# Designing a nanobody against a metal-sensitive transcriptional regulator

How does a binder grip a helical surface crowded with positive charge? On this metal-sensitive transcriptional regulator, arginines and lysines lie among a histidine, an isoleucine, serines and glycines. Each binder side chain must balance charge pairing, hydrogen bonding and fit.

Target sequence: MIADIRKRALHRTRILSGQLRGLEKMIENEDYCIDIITQSLAIQKSLGSLNKLLVENHLKTHVSEMFEEGGEQRDTAILELLKIYELSNNRG

Starting nanobody: EVKLVESGGGLVQPGGSLRLSCAASGSTSGILLMGWYRQTPGKQRDLVADITREGVTHYGDSVKGRFTISRDNTKNTVYLQMNSLKPEDTAVYYCYGVDDDDTEYWGQGTQVTVSS

Computed backbone of the complex, before any changes:
């Protein structure tokens, strides 16, 4: 993993930990429903940002090497990108 | 649009204490994580500590038990209490923040020197 991306990904996992603790407290306190949902959506956004970093790392490392090699390696890289797209579409 | 300003650095004897502050200004409502990295010349920045808006903390192994991070969300300020300082703690300490759009903000750095 690229060192800068690893650092940023770790920052996001720490952010997610804080956001989940906050959500737990809001539910325990029976806060207003819309505020709880807003926090849940913020967590979803933070997970999306983490996934984007991981895709960026994959593109900059393995996919780049596979495209430079060409042939079957390029076809494999294309299939992996299509798989990432499919996974993002299967979310609720 | 977000500016981070560190203060509190200086020269201290081994075993001494310092308290660093970092104040955020500008569009600060989206800053989810604040903390400190440190750097010695010729080396990469190392995590010292960080704290989420909700108060969840993380410490680097070399400072755990000696340093305490805290955060005042109403003042948009993070504090680092450094106790039992050692010569190996000598570095430039950089405040950092991360917002909800993955933008990182860095301060200009403050020198901490622990005399041998």
């Amino acid at each position: 993993m690229i060192a800068d991306i690893r650092k940023r990904a770790l920052h996001r996992t720490r952010i997610l930990s804080g956001q989940l603790r906050g959500l737990e407290k809001m539910i325990e306190n029976e806060d207003y429903c819309i505020d709880i949902i807003t926090q849940s959506l913020a967590i979803q956004k933070s997970l999306g940002s983490l996934n984007k970093l991981l895709v960026e790392n994959h593109l900059k490392t393995h996919v780049s090497e596979m495209f430079e090699e060409g042939g079957e390696q390029r076809d494999t890289a294309i299939l992996e990108l299509l798989k990432i797209y499919e996974l993002s579409n299967n979310r609720g | 649009e977000v500016k981070l300003v560190e203060s509190g650095g200086g020269l201290v004897q081994p075993g001494g204490s310092l308290r660093l502050s970092c104040a955020a200004s500008g569009s600060t409502s989206g800053i989810l994580l604040m903390g400190w990295y440190r750097q010695t010349p010729g080396k990469q920045r190392d995590l010292v500590a960080d704290i989420t808006r909700e108060g969840v903390t993380h410490y680097g192994d070399s400072v755990k038990g000696r340093f305490t991070i805290s955060r005042d969300n109403t003042k948009n300020t993070v504090y680092l209490q450094m106790n039992s300082l050692k010569p190996e703690d000598t570095a430039v300490y950089y405040c950092y923040g991360v917002d909800d759009d993955d933008t990182e903000y860095w301060g200009q750095g403050t020198q901490v020197t622990v005399s041998s």

All structures and binding effects here are predictions from modelled interfaces, not measurements. Nanobody positions are numbered sequentially, and residues belong to the nanobody unless marked as the target's. Each candidate is built on, and compared with, the baseline: the best design so far.

## D to Y at position 102

The predicted binding call for this CDR3 mutation is a gain. D102 forms salt bridges with target R8 and R12. Y102 instead lies against target R12, K45, S46 and S49, hydrogen bonding to S46 and its backbone. Nearby, D100 trades its salt bridge to target K45 for a backbone hydrogen bond. A ring spanning two helices apparently outweighs the lost charge pairs, and Y102 joins the baseline.

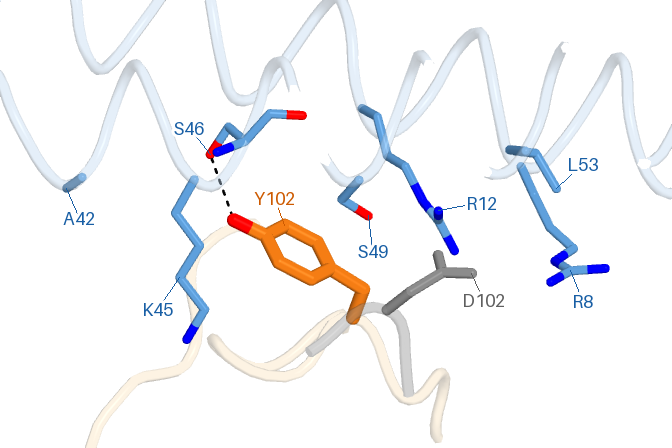
D to Y at 102 near target R8, R12, K45 and S46, with the old side chain gray, the new one orange and the target blue. Each close-up shows one of several predicted models, with close polar atoms joined by dashes; a bond that most other predictions lack is treated as absent in the text.

## L to D at position 32, E to Q at 54, Y to D at 102

It would seem that these mutations leave predicted affinity lower. D32 in CDR1 still meets the target's nonpolar I15, while Q54 in CDR2 keeps target G18 but loses Q19. D102 regains its salt bridges at the expense of the ring's contacts. Any of the three could contribute, and none is kept.

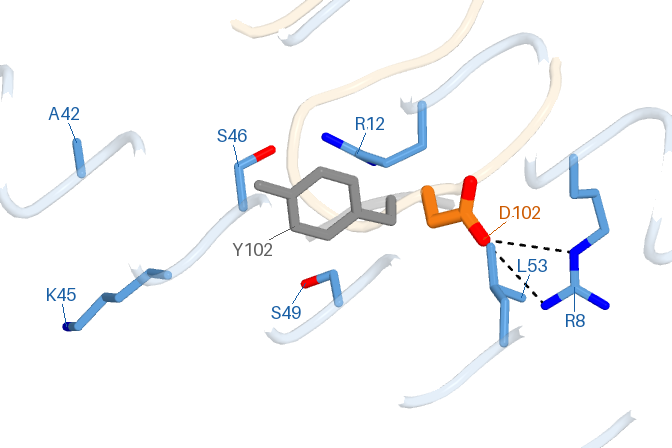
Y to D at 102 beside target R8, R12 and S46.

## L to R at position 33, T to S at 52, Y to H at 96

The prediction places this candidate far below the baseline. In the baseline, L33 (CDR1) and Y96 (CDR3) touch target H11, and T52 (CDR2) touches target G18. The variant has no reliable placement. An arginine on a positive face is suspect, but its effect is not isolated.

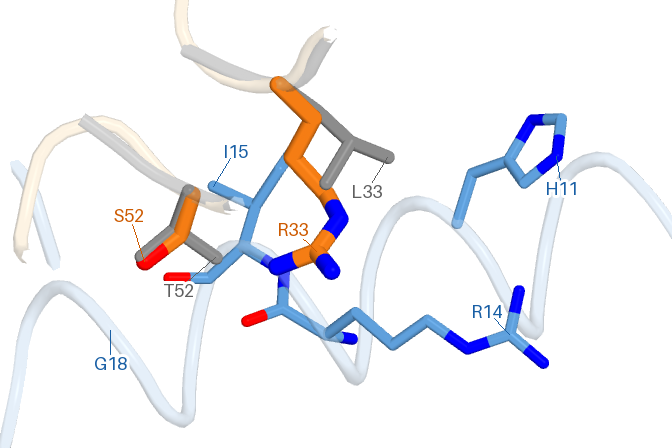
L to R at 33 and T to S at 52, overlaid on the earlier pose near target H11, R14, I15 and G18.

## T to Y at position 52

Tyrosine here is a probable large impairment in the model. T52 sits against target G18, where the lack of a side chain lets the helix approach closely. With Y52 no dependable pose emerges, plausibly because the ring has no room.

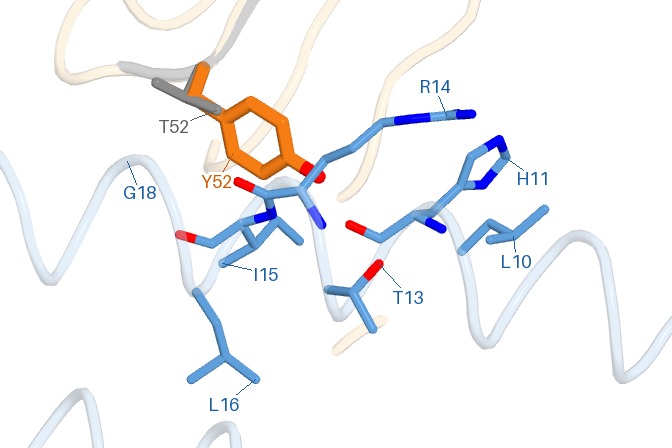
T to Y at 52, overlaid on the earlier pose near target R14, I15 and G18.

## H to Y at position 58

This CDR2 mutation appears to boost predicted binding. Both rings rest on target R14, and D50 now also packs against that arginine. Tyrosine may offer the guanidinium group a better aromatic face, though the contacts change little. Y58 is carried forward.

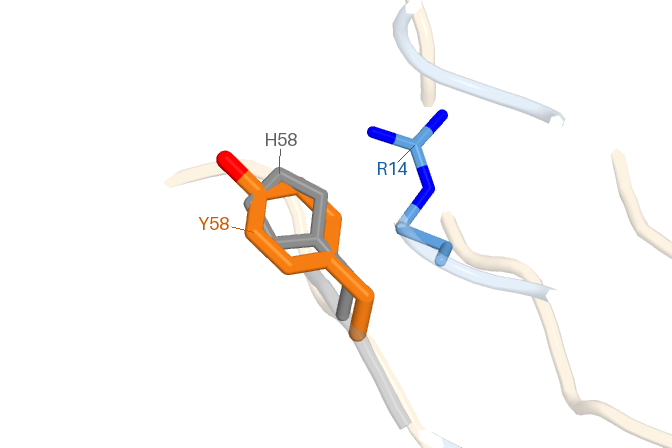
H to Y at 58 beside target R14.

## L to Y at position 33

The Y33 variant is predicted to bind far worse. L33 nestles against target H11 and I15, whereas the tyrosine design finds no convincing pose. A longer, rigid side chain probably cannot fit there.

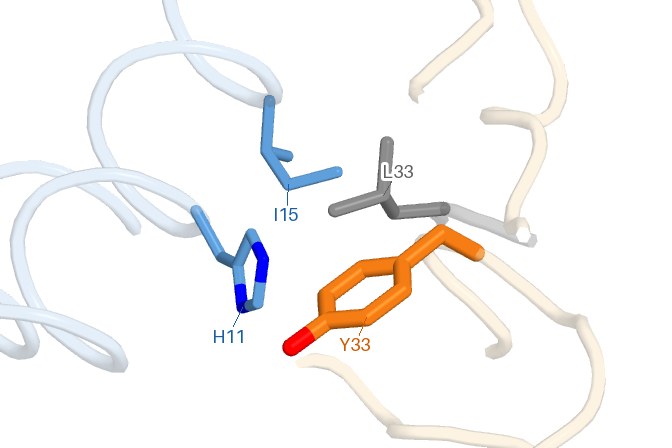
L to Y at 33 beside target H11 and I15.

## E to T at position 54

The computed call is a large loss. E54 lies along target G18 and Q19, and with threonine the complex becomes uncertain. A short, branched residue may lack the necessary reach.

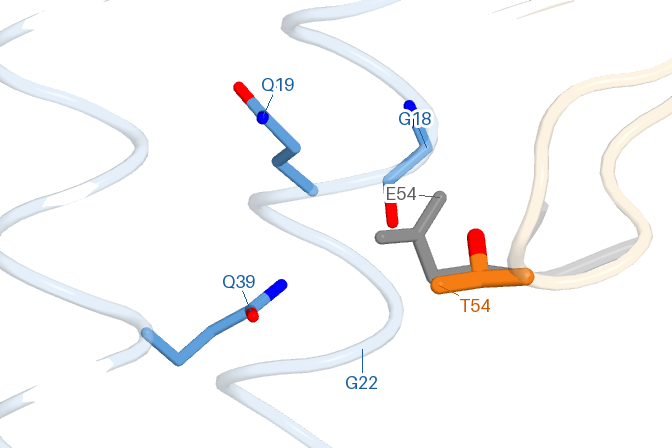
E to T at 54, overlaid on the earlier pose near target G18, Q19, G22 and Q39.

## D to T at position 50

This CDR2 mutation would seem to leave modelled affinity much lower. D50 forms a salt bridge with target R14, while neutral T50 only grazes target H11 and R14. Y102 and E104 each lose a hydrogen bond too, suggesting that this charge pair steadies the wider interface.

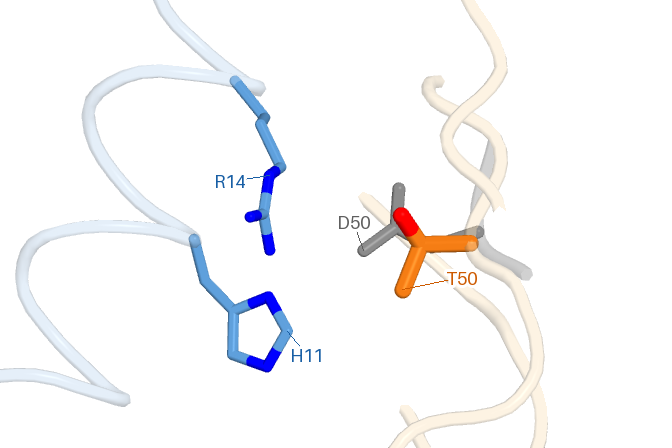
D to T at 50 beside target H11 and R14.

## Y to P at position 102

Proline ranks far below the baseline in predicted binding. It retains only target R12, giving up K45, S46 and S49. Lacking tyrosine's length and hydroxyl, it presumably cannot bridge the helices.

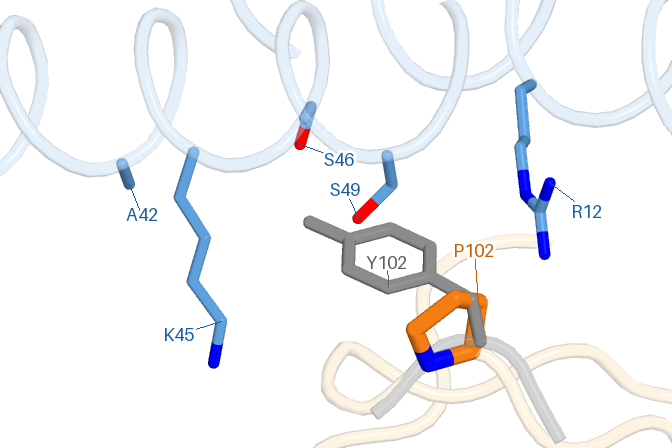
Y to P at 102 near target R12, K45, S46 and S49.

## L to A at position 32, D to G at 100, Y to D at 102

The model indicates a probable severe impairment. A32 still touches target I15, but G100 loses the backbone hydrogen bond to target K45, and D102 pairs only with target R12. D101 also releases target K45. CDR3 seems to let go of that helix, although the blame cannot be divided.

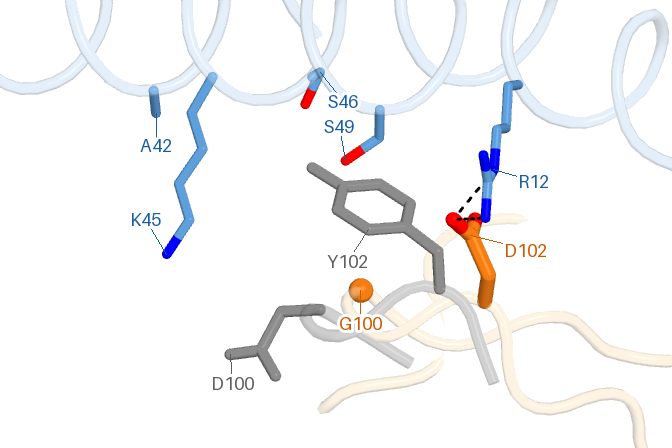
Y to D at 102 and D to G at 100 near target R12, K45 and S46.

## E to R at position 54

Arginine appears to compromise predicted binding badly. The glutamate's contacts with target G18 and Q19 give way to an unresolved pose. Repulsion from target R21 is possible, but neutral threonine also fares badly, so charge is unlikely to be the whole explanation.

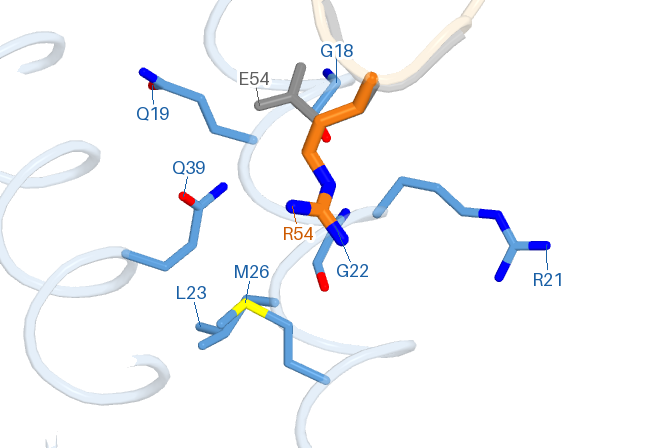
E to R at 54, overlaid on the earlier pose near target G18, Q19, R21 and Q39.

## V to F at position 56, Y to H at 102, E to K at 104

This variant is expected to bind far worse. F56 in CDR2 keeps valine's contacts with target G18 and R21, and H102 retains a hydrogen bond to target S46. K104 in CDR3 loses the glutamate's hydrogen bond to target H11 and brings positive charge near target R8. Framework Y37 also detaches from target K7 and H11. Repulsion is a reasonable but untested explanation.

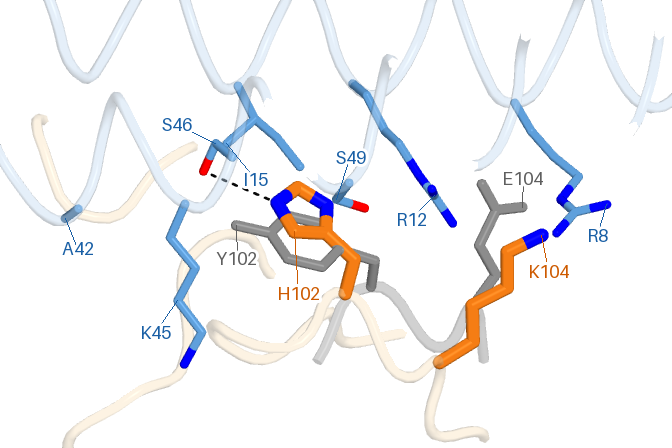
Y to H at 102 and E to K at 104 near target R8, R12 and S46.

## Y to D at position 102

For this reversion alone, the predicted call is a loss. Salt bridges to target R8 and R12 return, as does the one from D100 to target K45. They apparently do not repay tyrosine's packing and its hydrogen bonds to target S46, so Y102 stays.

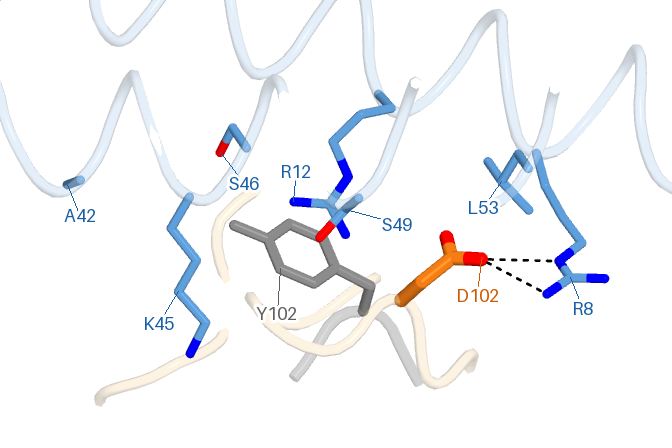
Y to D at 102 near target R8, R12, K45 and S46.

## D to W at position 100

Tryptophan would seem to leave computed affinity lower. D100 hydrogen bonds through its backbone to target K45, while W100 finds no lasting partner. D101 and Y102 also lose that lysine, which suggests a disturbed loop.

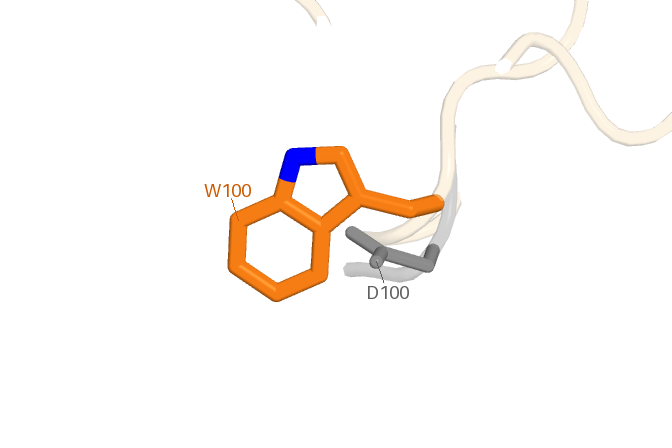
D to W at 100, with no target residue near enough to draw.

## T to S at position 52, V to R at 98, E to D at 104

The prediction puts this candidate well below the baseline, by a large margin. The original residues touch target G18, I15 and H11, respectively, and the variant cannot be placed with confidence. Replacing CDR3's V98 with arginine beside a nonpolar residue looks costly, but either shortened side chain could also matter.

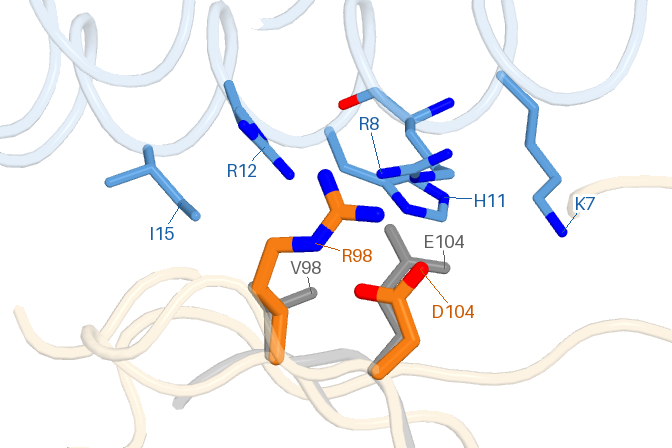
V to R at 98 and E to D at 104, overlaid on the earlier pose near target K7, H11 and I15.

## E to F at position 54

Phenylalanine is a probable major impairment in the model. No trustworthy pose remains to replace the contacts with target G18 and Q19. Among the substitutions here, only glutamine preserves a pose, hinting that glutamate's shape and polar tip matter.

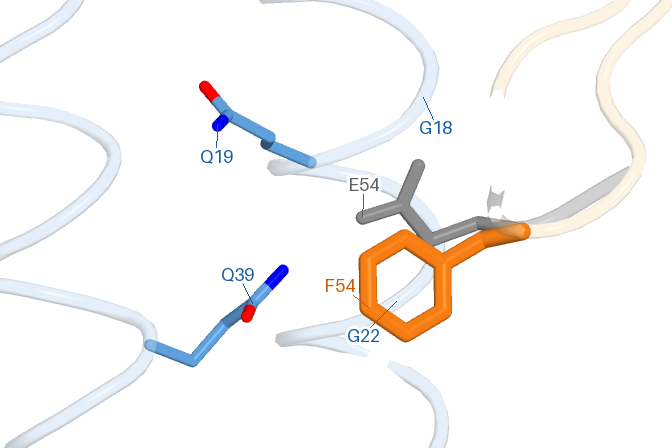
E to F at 54, overlaid on the earlier pose near target G18, Q19 and Q39.

## T to A at position 52, V to E at 56, Y to F at 96

Together these appear to boost predicted binding. A52 only brushes target R14 and G18, E56 exchanges packing on target G18 and R21 for a hydrogen bond to S17, and F96 stays against target H11. Elsewhere, L33 reaches target R14, E54 reaches target G22, and E104 pairs with target K7. CDR2 may be settling more closely, but no single mutation can be credited. All three enter the baseline.

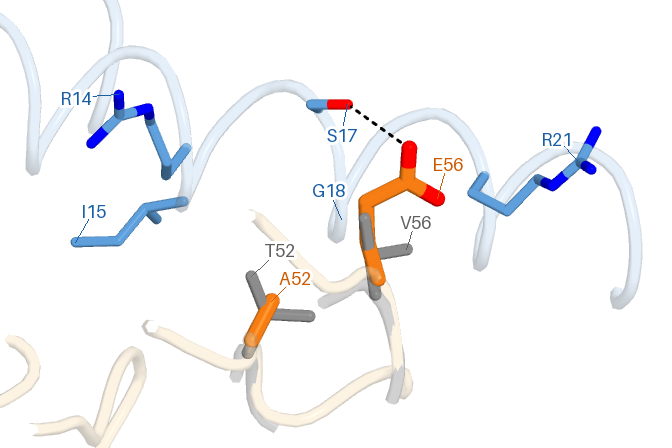
V to E at 56 and T to A at 52 near target R14, S17, G18 and R21.

## What this target wants

The best design carries A52, E56, Y58, F96 and Y102. It is predicted to bind far better than the start, with a confidently modelled interface.

Final nanobody: EVKLVESGGGLVQPGGSLRLSCAASGSTSGILLMGWYRQTPGKQRDLVADIAREGETYYGDSVKGRFTISRDNTKNTVYLQMNSLKPEDTAVYYCFGVDDDYTEYWGQGTQVTVSS

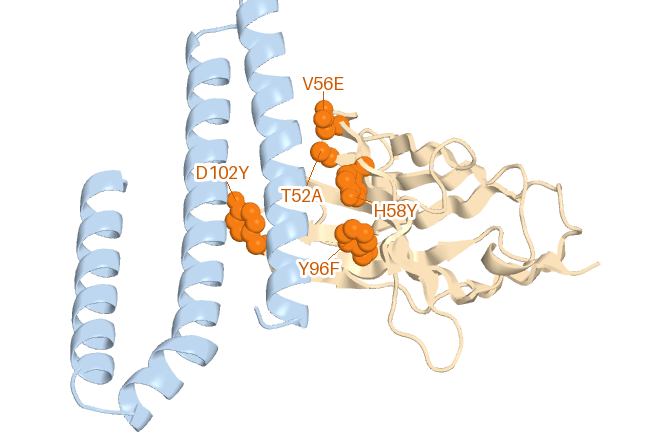
The final complex, with the target pale blue, the nanobody pale orange and the changed side chains as orange spheres.

The predictions favor tyrosine at 102, spanning target R12 and the helix bearing S46, and both aspartate at 50 and tyrosine at 58 around target R14. L32, L33, V98 and the rings at 37 and 96 cover the patch formed by target H11 and I15. Near target G18, the models prefer a small residue at 52 and glutamate at 54, and they accommodate another glutamate at 56. D100 and E104 are worth keeping for their links to target K45, K7 and H11.

The predictions discourage bulky rings at 33, 52, 54 and 100. Every candidate that adds arginine or lysine fares much worse, though usually alongside other mutations. Acid is not automatically the answer either: on this positive surface, the models favor a well-placed tyrosine at 102 over an aspartate's salt bridges.